Mutations in a minibinder against a chemotaxis protein

The target was a chemotaxis protein, or possibly one domain of it, and the binder was a helical design of 75 residues.

Target sequence: MKLEGMILDDSDIIQETKTDRGTGQQIQIGKLNLITTNPTSTIEVKIGTDLWNGGEGGKILKQFIGKRMNFEVEYKAFSFGNDEGKHVSLTGFHLFALPESNK

Starting binder: MSKKDRKEIKRGILRAYRKMFKEGAKKYSNKDVKYGYKHNLKEDKKLPKAIQLSDKEMYEVGKEAIKLKRRLASQ

The site lay mostly on strands, taking in the target's Met1, Leu3, Thr36, Ser41, Ile43, Glu74, Tyr75, Phe80, Ser89 and Phe93, with Pro39, Ala77, Phe78 and Thr91 in loops. All structures and binding outcomes here were computed, with no experimental measurements behind them.

N40E+I51F was predicted to stabilize the complex and became the running best. In a binder loop, Ile51 had touched only the target's Phe93, whereas Phe51 also reached Leu3, Thr36, Pro39, Ser41 and Ile43. On the second helix, Glu40 kept Asn40's contact with target Ala77 but lost its hydrogen bond to Thr91. The ring probably filled a largely nonpolar patch, though the pose shifted and neither mutation was tested alone.

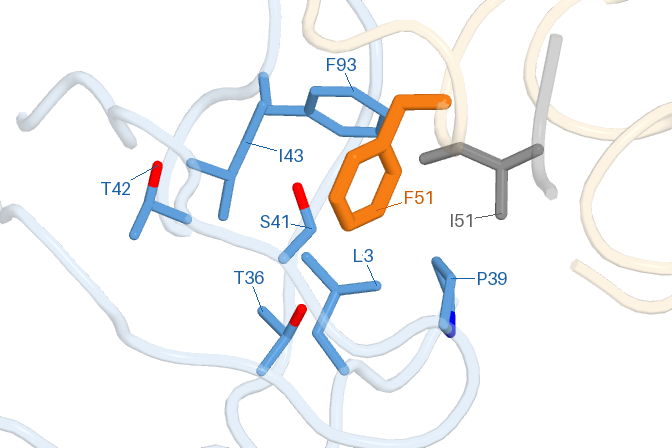
I51F beside target Leu3, Thr36, Pro39, Ser41, Ile43 and Phe93, with the old side chain gray, the new one orange and target residues blue. Only one of the repeated predictions is pictured each time, with dashes for its possible hydrogen bonds; only those that persist from model to model count as bonds in the text.

Set against the running best, D5M+Y35H+E40T had inferior predicted binding. Met5, on the first helix, added target Pro39 to its contact with Met1. However, His35 lost the tyrosine's contact with target Gly81, and the shorter Thr40 only grazed Ala77, so thinner packing along the second helix may have outweighed the gain.

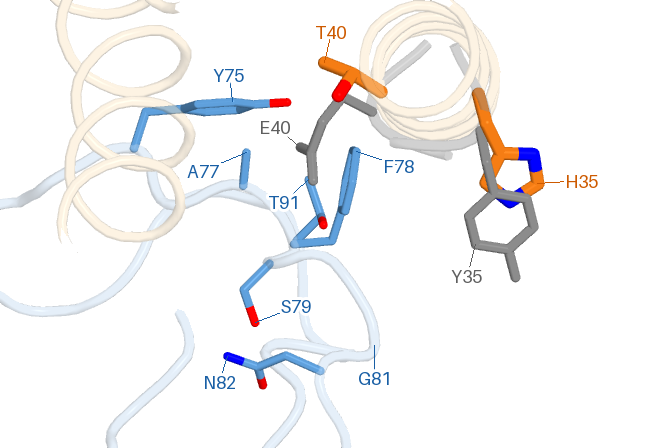
E40T and Y35H near target Ala77, Phe78, Gly81 and Thr91.

In the I9F variant, the binder's modelled hold was far weaker. Ile9, on the first helix, had sat against target Met1, Tyr75 and Phe93. Phe9 exchanged Tyr75 for Lys2 and Leu3 as the pose shifted, suggesting that the ring was too bulky for the original fit.

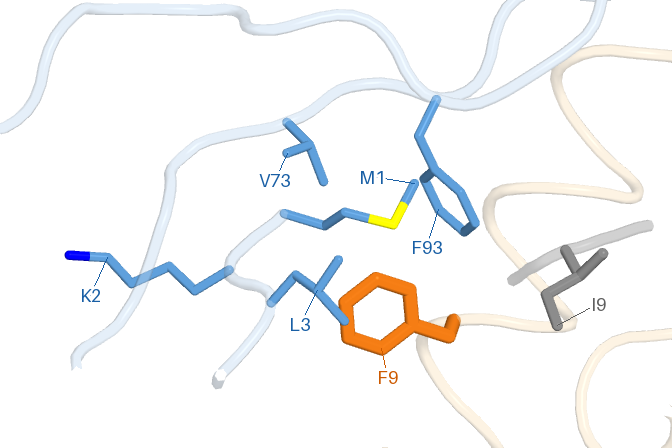
I9F near target Met1, Lys2, Leu3 and Phe93, with the old binder laid onto the new pose.

I13L+R15V, both on the first helix, destabilized the predicted complex. Leucine preserved isoleucine's contact with target Tyr75, but valine could not replace Arg15's salt bridge to target Glu74. That lost charge pair was the most visible explanation.

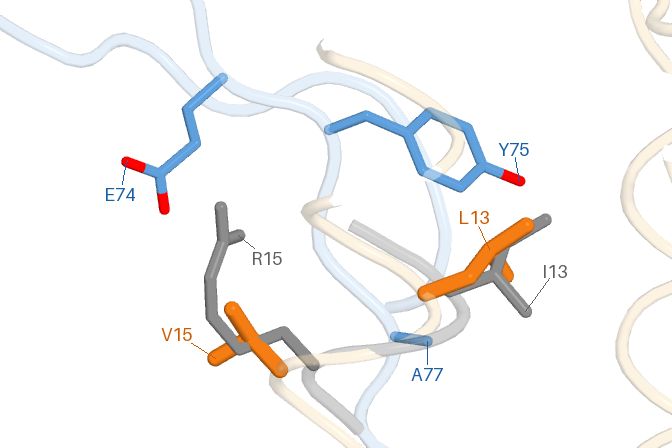
I13L and R15V near target Glu74, Tyr75 and Ala77.

For H39M+A50Y, computed binding was inferior. The binder's His39 had only brushed target Val88 and Thr91, and Met39 only brushed Ser79. Tyr50 lay against target Pro39 as alanine had, but its loop neighbours Pro48 and Phe51 lost contact with target Ile43 and Pro39, respectively. The larger residue may have unsettled the loop.

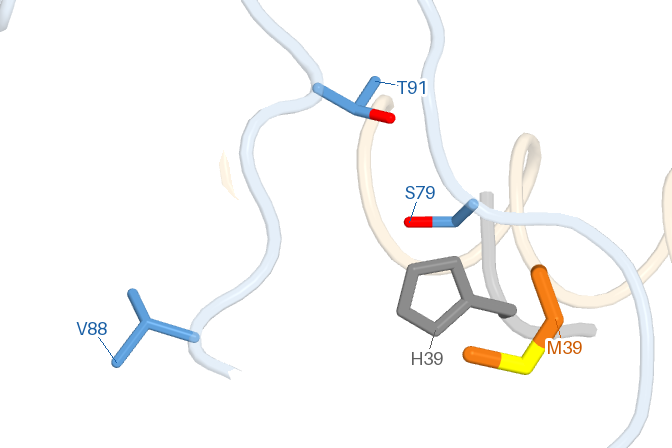
H39M near target Ser79, Val88 and Thr91.

With I9R+I13L, the binder's expected hold was far weaker. Leu13 again kept its contact with target Tyr75. Arg9 hydrogen-bonded to Tyr75 and still met Phe93, but left the target's Met1. A long, charged side chain probably suited this nonpolar spot poorly.

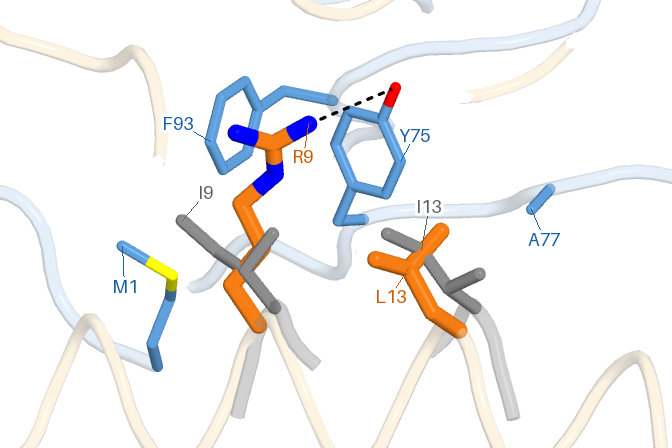
I9R and I13L near target Met1, Tyr75, Ala77 and Phe93.

G12D was predicted to destabilize the complex. On the first helix, Gly12 had hardly touched target Tyr75 and Ala77, while Asp12 rested against Tyr75 without a hydrogen bond. Bringing a carboxylate to the interface without a polar partner may have cost more than the contact returned.

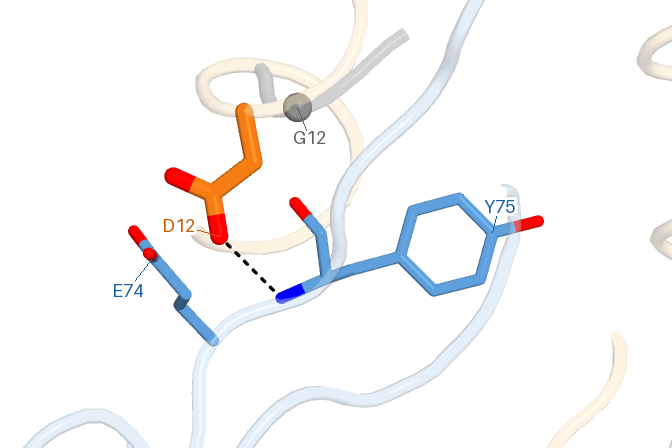
G12D near target Glu74 and Tyr75.

The G36L variant showed superior predicted binding and was carried forward. Gly36, on the second helix, had only skimmed target Phe80, whereas leucine packed against Phe78 and His87. The binder's Arg15 and His39 also gained hydrogen bonds, to the target's Tyr75 backbone and Ser89. Leucine probably filled a gap beside the rings, and it generally favors a helix more than glycine does.

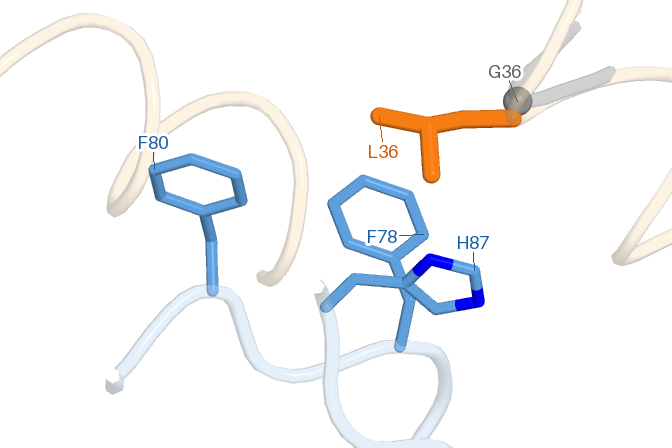
G36L near target Phe78, Phe80 and His87.

K7R left the modelled hold about the same and was not kept. Neither basic side chain at this first-helix position touched the target consistently. The binder's Glu40 lost a hydrogen bond to the target's Phe78 backbone, at no evident cost.

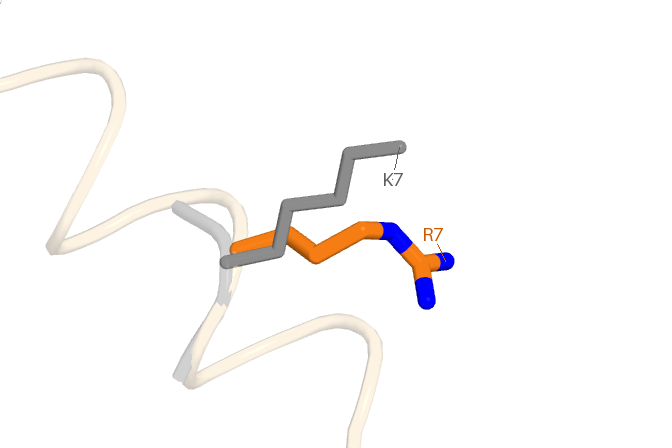
K7R, with no target residue close enough to be drawn.

D5F+G12D+D44M stabilized the predicted complex and became the running best. Asp5 had touched only target Met1, while Phe5 also covered Leu3 and Phe93. On the second helix, Met44 reached target Tyr75, where Asp44 had made no lasting contact. Asp12 now hydrogen-bonded to the Tyr75 backbone, although the binder's Arg15 lost both its bond to that backbone and its salt bridge to Glu74. Since G12D alone had fared worse, either the two nonpolar additions carried the gain or aspartate fitted better in this new setting.

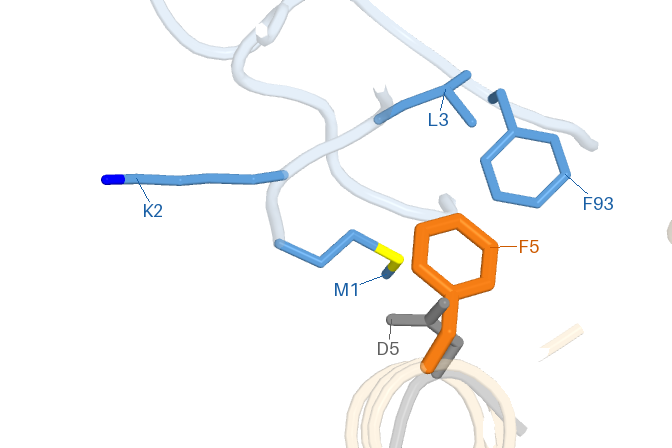
D5F near target Met1, Lys2, Leu3 and Phe93.

Compared with that design, Y17L+L47M had inferior computed binding. Leu17 kept the tyrosine's contact with target Phe78, and Met47, in the loop, added target Tyr75 to Phe93. The binder's Ala16 lost Phe78, but Glu40 gained a hydrogen bond to target Thr91, so the contacts did not clearly explain the result.

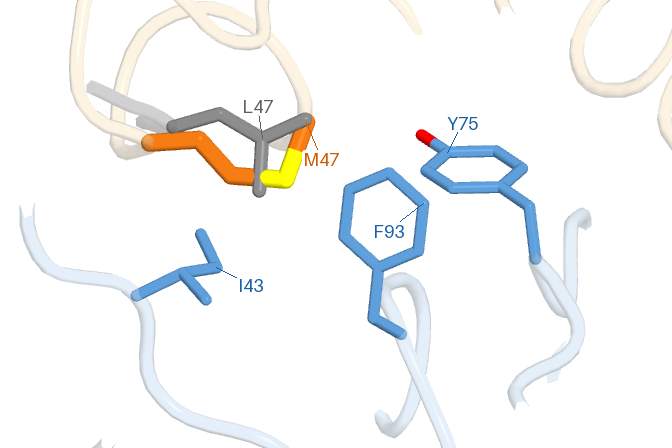
L47M near target Ile43, Tyr75 and Phe93.

In F5D+D12G+L36G, which restored three starting residues, the predicted hold was weaker. Position 5 lost target Leu3 and Phe93, position 12 its hydrogen bond to Tyr75, and position 36 its contact with Phe78. The binder's Met20 and Glu40 also stopped packing against Phe78. Arg15 regained its salt bridge to target Glu74, evidently without making up for these losses.

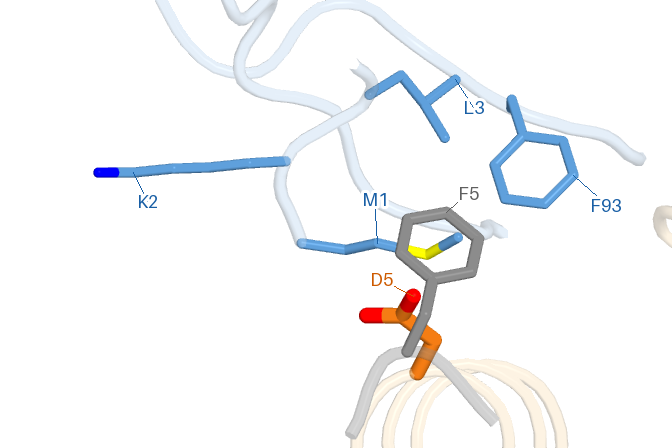
F5D near target Met1, Lys2, Leu3 and Phe93.

M20R+E43G was computed to destabilize the complex. Arg20 still lay against target Phe78, but put a charge where methionine had been nonpolar. Gly43 gave up the glutamate's hydrogen bond to target Ser89 and its contact with Thr91, and may have loosened the second helix. Either mutation could have been responsible.

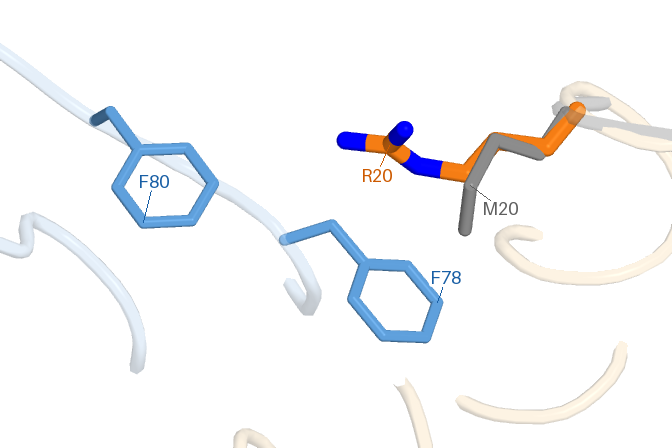
M20R near target Phe78 and Phe80.

E8K was indistinguishable from the running best in predicted binding and was not kept. Glutamate and lysine both lay against the target's Met1, suggesting that their nonpolar stems mattered more than the sign of the charge.

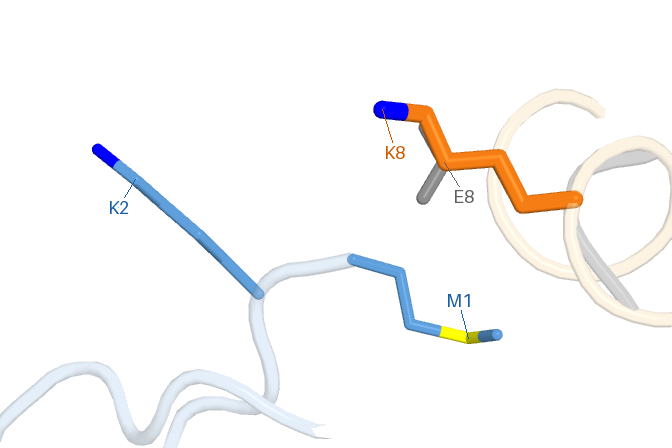
E8K near target Met1 and Lys2.

In the M1F+E8V variant, the modelled hold was far weaker. The binder's first residue still touched target Pro39, and Val8 still touched target Met1. Elsewhere, the binder's Phe5 lost target Leu3 and Met20 lost Phe78. The helix may have been seated less well, but the contacts hardly explained so large a drop.

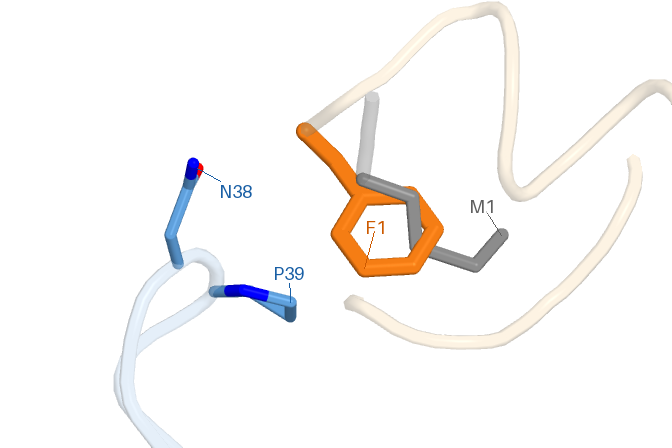
M1F near target Asn38 and Pro39.

Y35F left the predicted complex about as stable as before and was not kept. In this background neither ring made a lasting contact with the target, so the hydroxyl appeared dispensable.

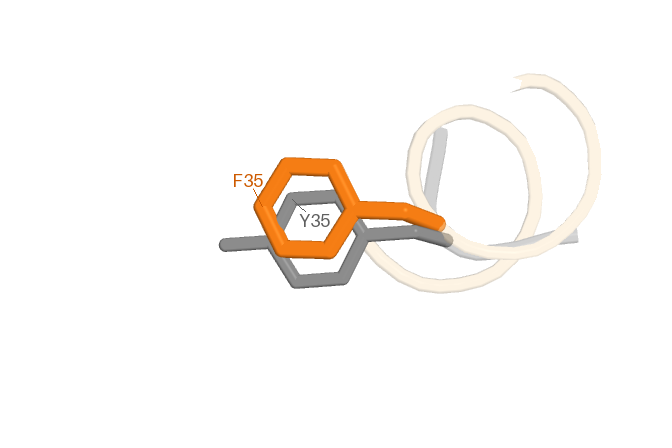
Y35F, with no target residue close enough to be drawn.

The best design overall carried D5F+G12D+G36L+N40E+D44M+I51F. Its predicted binding was far better than that of the start, and its interface was modelled with confidence.

Final binder: MSKKFRKEIKRDILRAYRKMFKEGAKKYSNKDVKYLYKHELKEMKKLPKAFQLSDKEMYEVGKEAIKLKRRLASQ

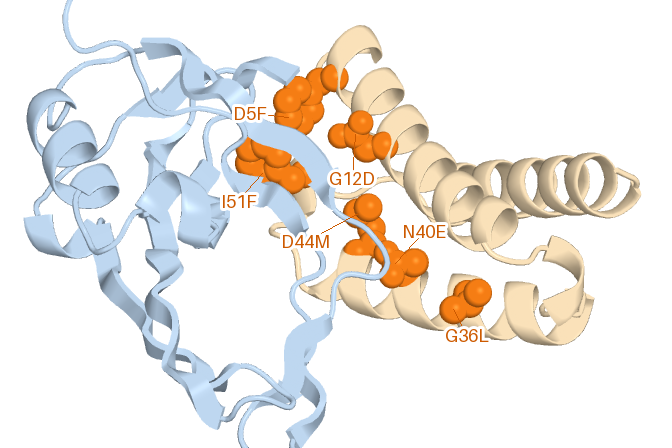
The whole final complex, with the target pale blue, the binder pale orange and side chains that differ from the start as orange spheres.

For this target, the predictions favored nonpolar coverage of three neighbouring areas. Around the target's Met1, Leu3, Ile43 and Phe93, they favored aromatic rings at binder positions 5 and 51, with isoleucine at 9 and leucine at 47. Target Tyr75 was covered by Ile9, Ile13 and Met44, and target Phe78 by Ala16, Tyr17, Met20 and Leu36. Of the retained mutations, only G36L was shown to help on its own. The binder's Glu40 and Glu43 supplied hydrogen bonds to the target's Phe78 backbone and Ser89, while Asp12 appeared only in a favored design where it bonded to the Tyr75 backbone.

Binder positions 7, 8 and 35 tolerated arginine, lysine and phenylalanine, respectively. The predictions argued most strongly against a bulky or charged residue at position 9 and against M1F+E8V. They also disfavored combinations that shortened the side chain at 36, 40 or 43, or placed a large ring at 50.